Substitutions in a minibinder against an archaeal DUF5678 protein

Target, an archaeal DUF5678 domain-containing protein: MSLNVESDYYMKMDMTPYMGEWIAIRGKEVIAHAKSFGDVHTMVSKVTDPSSVLFVPVSDADSLIL

Starting minibinder, 80 residues: MSLFEKIEKIMEKNAEKFLKIFKSEKFKKALKEDMGKELEELGIKIGKAESKEELIKLLKSQPAYAMGFFNIYLKVKKNS

Predicted complex (target, then binder):
Amino acid sequence: MSLNVESDYYMKMDMTPYMGEWIAIRGKEVIAHAKSFGDVHTMVSKVTDPSSVLFVPVSDADSLIL
Amino acid sequence: MSLFEKIEKIMEKNAEKFLKIFKSEKFKKALKEDMGKELEELGIKIGKAESKEELIKLLKSQPAYAMGFFNIYLKVKKNS
Repeated sequence: MSLNVESDYYMKMDMTPYMGEWIAIRGKEVIAHAKSFGDVHTMVSKVTDPSSVLFVPVSDADSLIL
Repeated sequence: MSLFEKIEKIMEKNAEKFLKIFKSEKFKKALKEDMGKELEELGIKIGKAESKEELIKLLKSQPAYAMGFFNIYLKVKKNS
């Protein structure tokens, strides 16, 4: 399973700046963010393979932090 | 425990509900609205899963998008 570094980083990061957006995480860095998935996916696709990054929807009901 | 292990544990505990929700029209609609056409084909595959093992395997093969799918599952579950 890849993306363990990204998911570990997600679990520790401050999501407040990204509330209401989608983010793309590569390594220990948010490399793109936008209000829609389509926009963030397009931004990532210009610089790397989208399957190699972690896409996260950031919302008030974010139970993925469990 | 890693994030993906946490998701897997929740899916194992709630497998019947996951399978039901992922087949539902509410899930298909929410996926189209939230993740657009980019993930429509994968959403169809997820909705065709017939067992817990098949579903977990499919989501583990797509770590890039698994959190998006899980988020939509929670939204649909909350509103159903």

The site centred on a target strand running from Leu54 to Pro57. Binder helix 5 lay against it, with Ala64 making a backbone hydrogen bond to target Phe55. Binder helix 1 covered the target's N-terminal region, including Ser7, Tyr10 and Met11, while helix 2 met target Trp22, Phe37 and His41. Every structure and outcome here was computed, and none was measured.

Each variant was made from the best binder so far, called the parent.

With E38V, L39F and N71I together, predicted affinity fell. Binder Val38 kept the glutamate's contacts with target Phe37 and His41, but binder Phe39 lost the leucine's hold on Phe37. Binder Ile71 stayed on target Pro57 and reached Asp62, whose charge a hydrocarbon cannot complement. No substitution could be blamed individually.

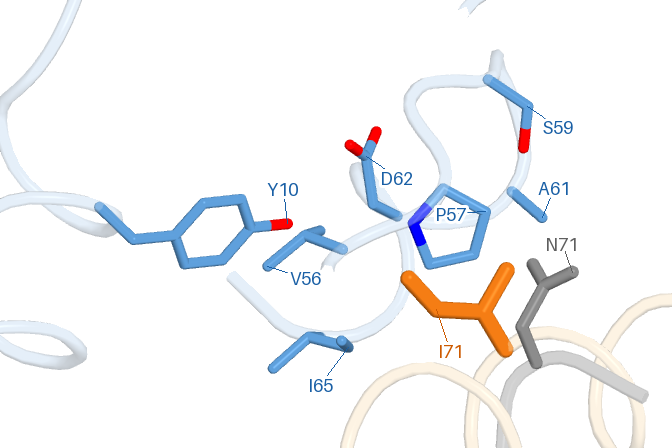
N71I near target Pro57 and Asp62, with the old side chain in gray, the new one in orange and target residues in blue. In every panel, a dashed line is a polar contact in that particular model; the text follows the consensus of the predictions, so the two can differ.

F4Y with A64V ranked far lower. Binder Phe4 had rested against target Met1, Leu3 and Ser7, whereas tyrosine only grazed target Asn4. Binder Val64 met target Leu3 and Leu54 but lost the backbone bond to Phe55, and the binder shifted. Valine branches close to the backbone, which may have obstructed the approach to the strand.

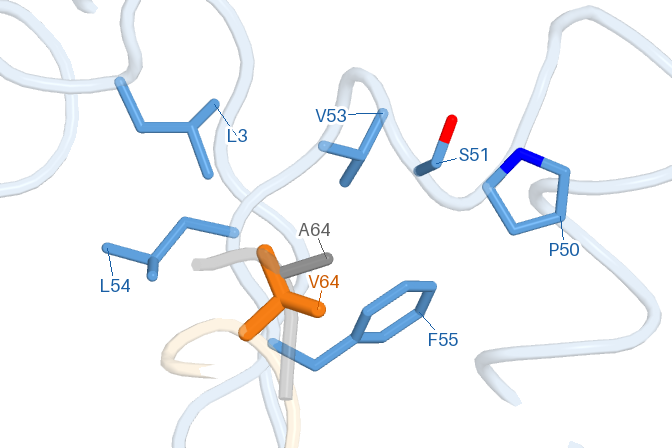
A64V among target Leu3, Ser51, Leu54 and Phe55.

P63M, A64F and N71V were predicted to weaken binding greatly. The binder could no longer be placed reliably, so its new contacts were unknown. The original residues had touched the target's N-terminus and both ends of the strand, and a phenyl ring may have been hard to fit where alanine had sat.

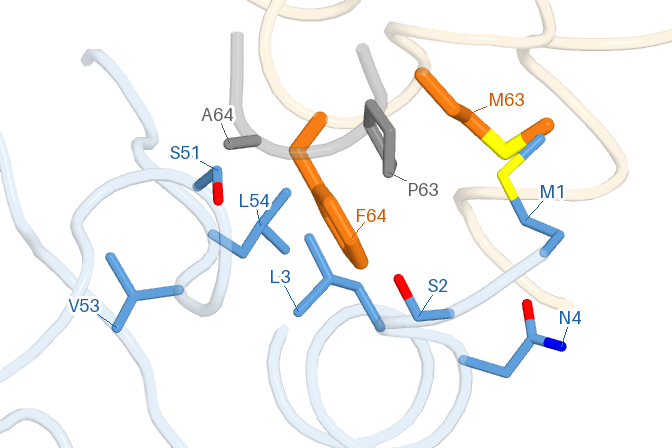
A64F and P63M laid onto the parent's pose, near target Met1, Leu3, Ser51 and Leu54.

G47A and S51G left predicted binding about the same. Neither binder position, in helix 3 and a nearby loop, held a consistent contact with the target before or after. The pair was not kept.

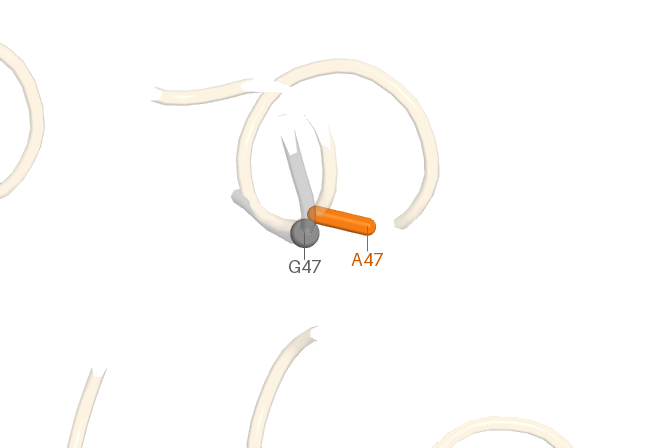
G47A, with no target residue near enough to draw.

Predicted binding was much weaker with D34T and M35Y, and no dependable arrangement of the complex emerged. Binder Asp34 had only brushed target Trp22 and Phe37, while binder Met35 had nestled against both. A flexible methionine may fit those rings better than a rigid tyrosine, although the threonine could also have contributed.

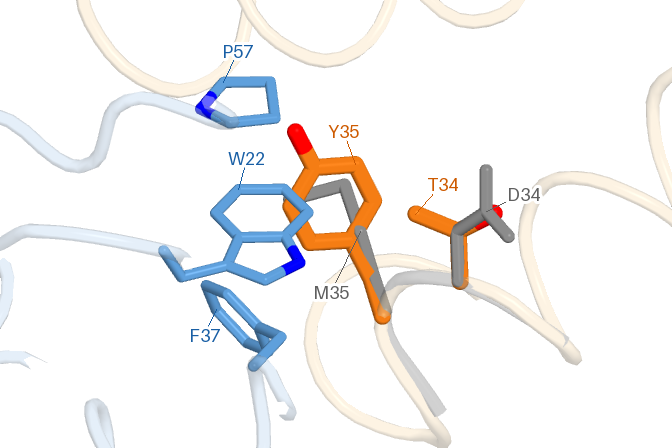
M35Y and D34T laid onto the parent's pose, beside target Trp22, Phe37 and Pro57.

With P63K and N71Y, predicted affinity rose. Binder Asn71 had touched only target Pro57, but tyrosine reached target Trp22 as well. Aromatic rings pack well against proline and tryptophan, making this a plausible source of the gain, though it was not tested alone. Binder Lys63 touched target Met1 and Leu3 more lightly than proline had. This variant became the parent.

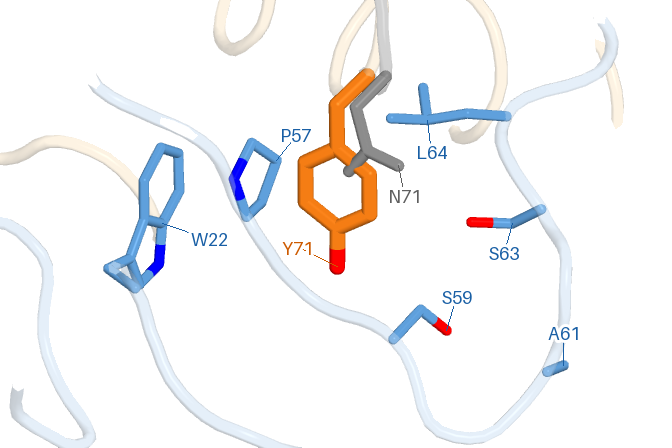
N71Y near target Trp22, Pro57 and Leu64.

I10V, D34E and L39P were predicted to impair binding. Binder Glu34 gained hydrogen bonds to target Trp22 and the Phe37 backbone, and binder position 10 remained marginal. However, binder Pro39 gave up the contact with target Phe37, and binder Met35 came away from target Trp22. Proline restricts the backbone and may have rearranged this region at a cost the new bonds did not repay.

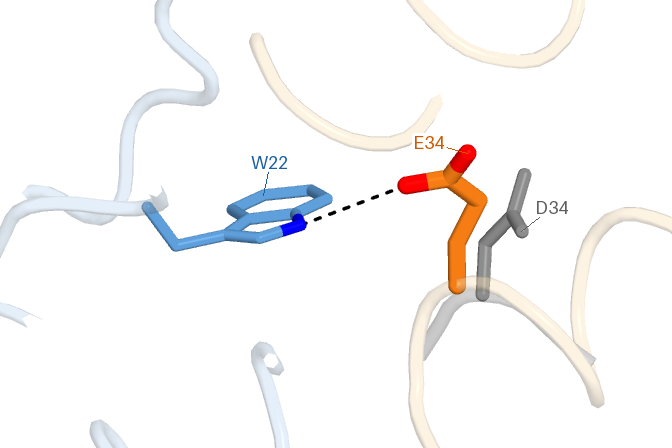
D34E beside target Trp22.

M35W with Y65L made predicted affinity fall sharply, leaving the binder's placement uncertain. Binder Tyr65 had lain against target Phe37, His41 and Phe55 and hydrogen bonded to His41. Leucine offers neither a ring nor a hydroxyl, and tryptophan is much bulkier than the binder's Met35, so either change could have disturbed this aromatic patch.

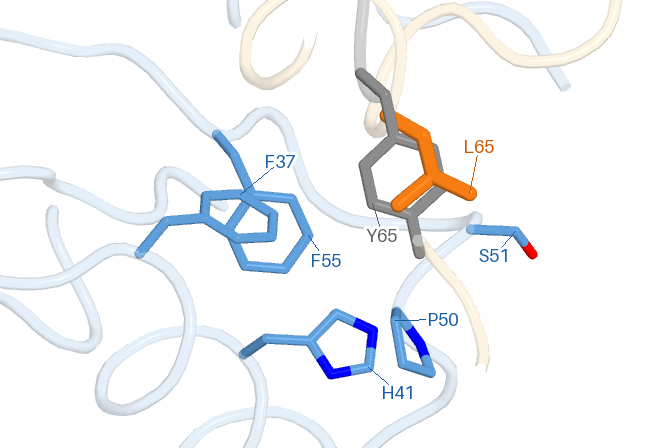
Y65L among target Phe37, His41 and Phe55.

L39A alone ranked about level with the parent and was not adopted. Shortening the binder's leucine removed its contact with target Phe37, which suggests that this contact was dispensable. Its loss was therefore probably not enough to explain the earlier variants containing L39F or L39P.

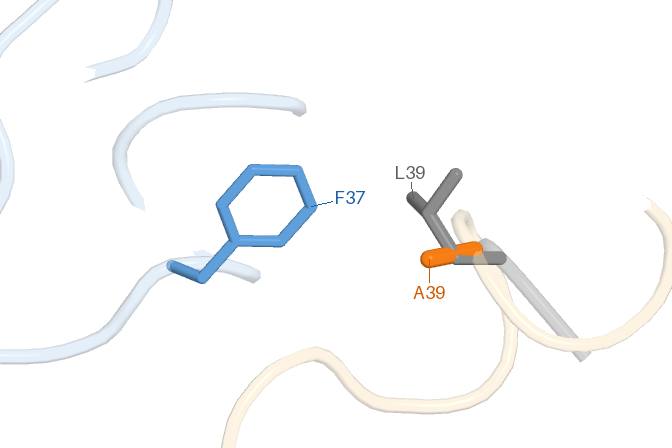
L39A beside target Phe37.

I10F made no appreciable difference to predicted affinity and was set aside. Binder Ile10 had skimmed target Ile65 and Leu66, and the larger ring merely skimmed Leu66. A salt bridge appeared between binder Lys78 and target Asp62 without evident benefit.

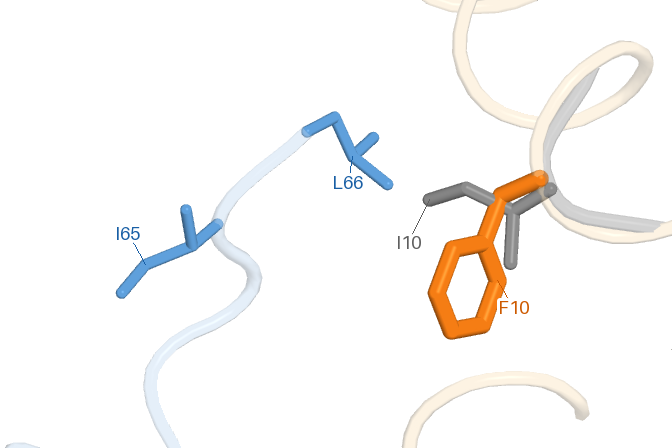
I10F near target Ile65 and Leu66.

Under K6R, predicted binding held steady. Binder Lys6 had leaned on target Met11 and Leu66, while arginine kept only a faint contact with Met11. Those contacts seemed to matter little, and the parent retained its lysine.

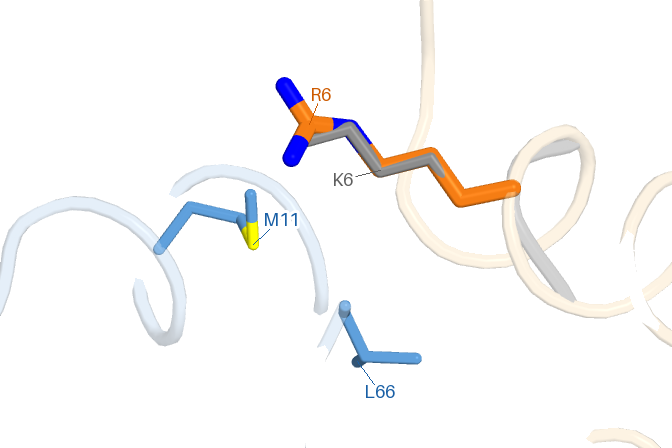
K6R near target Met11 and Leu66.

I10F with A64V ranked far lower, and the complex could not be modelled with confidence. Because I10F alone had been neutral in this parent, the comparison pointed to A64V. As before, valine may have crowded the spot where binder Ala64 touched target Ser51 and bonded to Phe55.

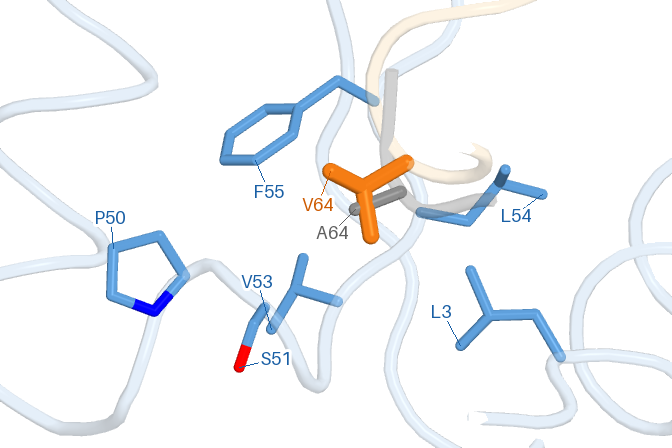
A64V near target Pro50, Ser51, Val53 and Phe55.

K63P, A64S and Y71N gave weaker predicted binding. Binder Ser64 kept the bond to target Phe55 and added hydrogen bonds to the backbone of target Pro50, Ser51 and Val53. The other substitutions restored the starting residues, with binder Pro63 on target Leu3 and binder Asn71 falling short of target Trp22. That reversal could explain the decline, so serine's own effect remained unclear.

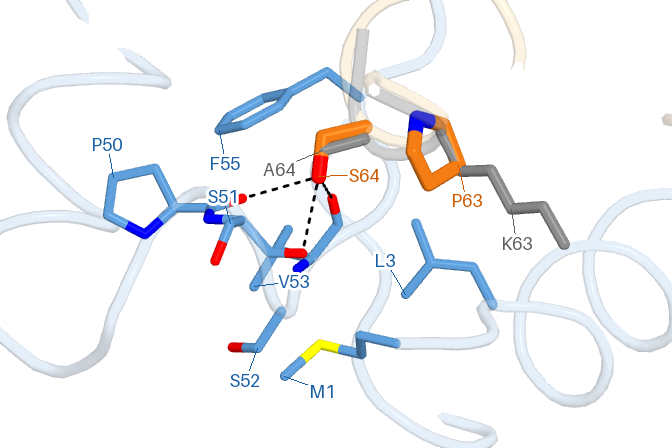
A64S and K63P near target Leu3, Pro50, Ser51, Val53 and Phe55.

I7L was predicted to strengthen binding and was carried forward into a new parent. Both side chains made only glancing contact with target Leu66, and binder Lys6 lost its contact with that residue. The contacts did not explain the gain.

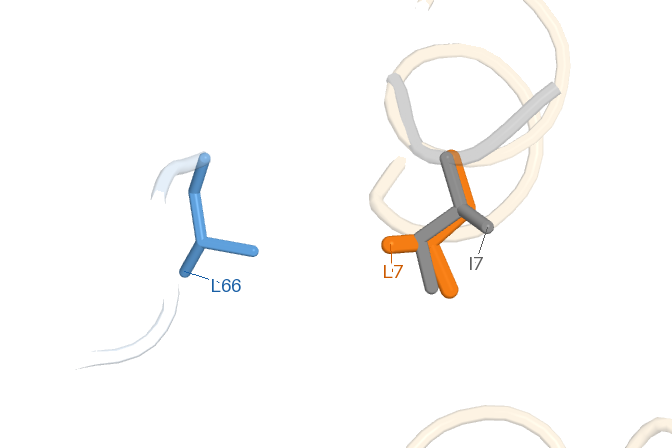
I7L beside target Leu66.

For F4N, D34F and A64M, predicted affinity fell. Binder Phe4 had covered target Leu3, Ser7 and Leu54, and asparagine traded this for a hydrogen bond to target Asn4. Binder Phe34 stayed peripheral. Binder Met64 preserved alanine's contacts, including the backbone bond, so a longer, unbranched chain could apparently fit. Lost hydrophobic packing at binder position 4 was a plausible but unproven cause.

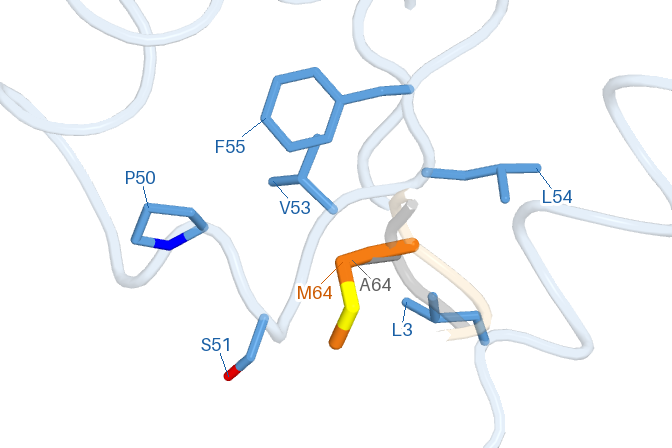
A64M among target Leu3, Ser51, Leu54 and Phe55.

M35Y and Y71Q were predicted to impair binding severely. Binder Tyr35 still met target Trp22 and Phe37, but binder Gln71 lay against target Pro57 and Asp62 without reaching Trp22. Binder Tyr65 also lost its hydrogen bond to target His41. Both substitutions altered the surroundings of the same tryptophan, and their effects could not be separated.

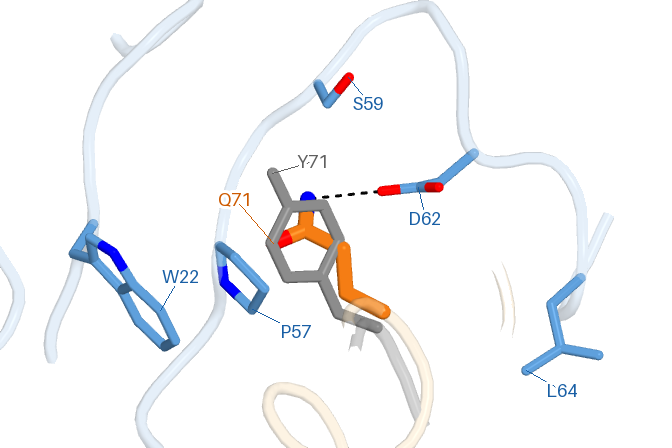
Y71Q near target Trp22, Pro57 and Asp62.

L31F, D34E and M67L ranked higher, and all three passed into the parent. Binder Met67 had touched target Tyr10 and Val56, and leucine added target Leu54 and Leu64. Binder Phe31 made no lasting target contact and Glu34 stayed at the rim, so fuller hydrophobic packing by the leucine was the likeliest explanation, though it was not isolated. The gain came despite loss of the hydrogen bond from binder Tyr65 to target His41.

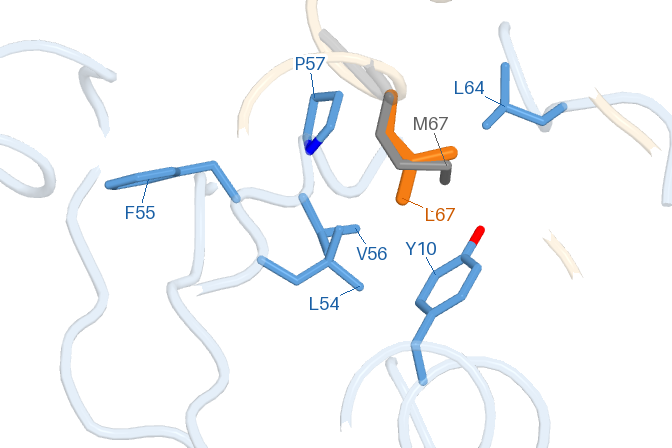
M67L among target Tyr10, Leu54, Val56 and Leu64.

With L3E, predicted binding was weaker. Binder Leu3 had sat against target Ser7, Tyr10 and Met11, which glutamate scarcely engaged. A carboxylate is costly to remove from water and probably suited this largely nonpolar patch poorly.

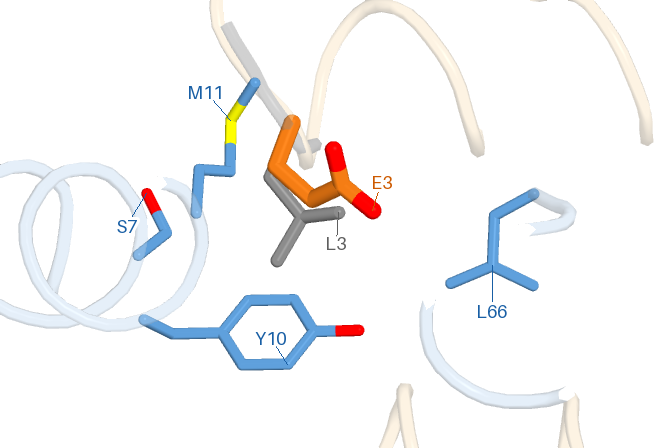
L3E near target Ser7, Tyr10 and Met11.

The best design overall carried I7L, L31F, D34E, P63K, M67L and N71Y. It ranked far higher than the start, and its interface was predicted with confidence.

Its sequence: MSLFEKLEKIMEKNAEKFLKIFKSEKFKKAFKEEMGKELEELGIKIGKAESKEELIKLLKSQKAYALGFFYIYLKVKKNS

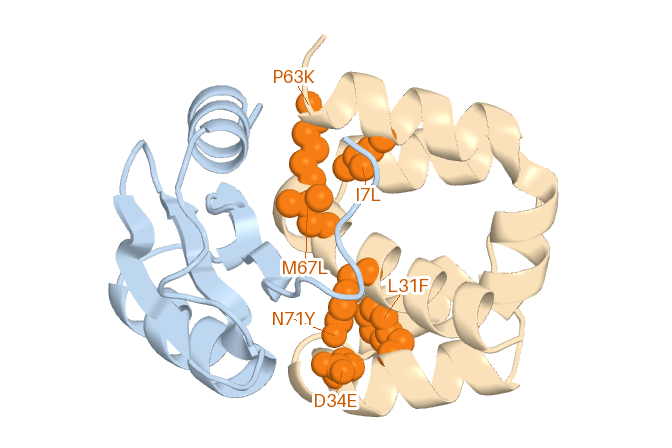
The final complex, with the target in pale blue, the binder in pale orange and side chains that differ from the start as orange spheres.

The predictions favored a mostly hydrophobic interface built around binder helix 5. There, the preferred residues were a small alanine at 64, backbone bonded to target Phe55, a tyrosine at 65 against target Phe37 and Phe55, a leucine at 67 among target Tyr10, Leu54, Val56 and Leu64, and a tyrosine at 71 on target Pro57. On the flanks, they favored nonpolar binder Leu3 and Phe4 against the target's N-terminal region, and flexible binder Met35 against target Trp22 and Phe37. Most of these preferences were inferred from combined substitutions. Leucine at binder position 7 helped on its own, for unclear reasons.

The clearest things to avoid in the binder were valine at 64 and glutamate at 3. Aromatic replacements for binder Met35 were also suspect, since every variant carrying one ranked far lower. Extra hydrogen bonds did not rescue predicted binding in variants that gave up nonpolar packing.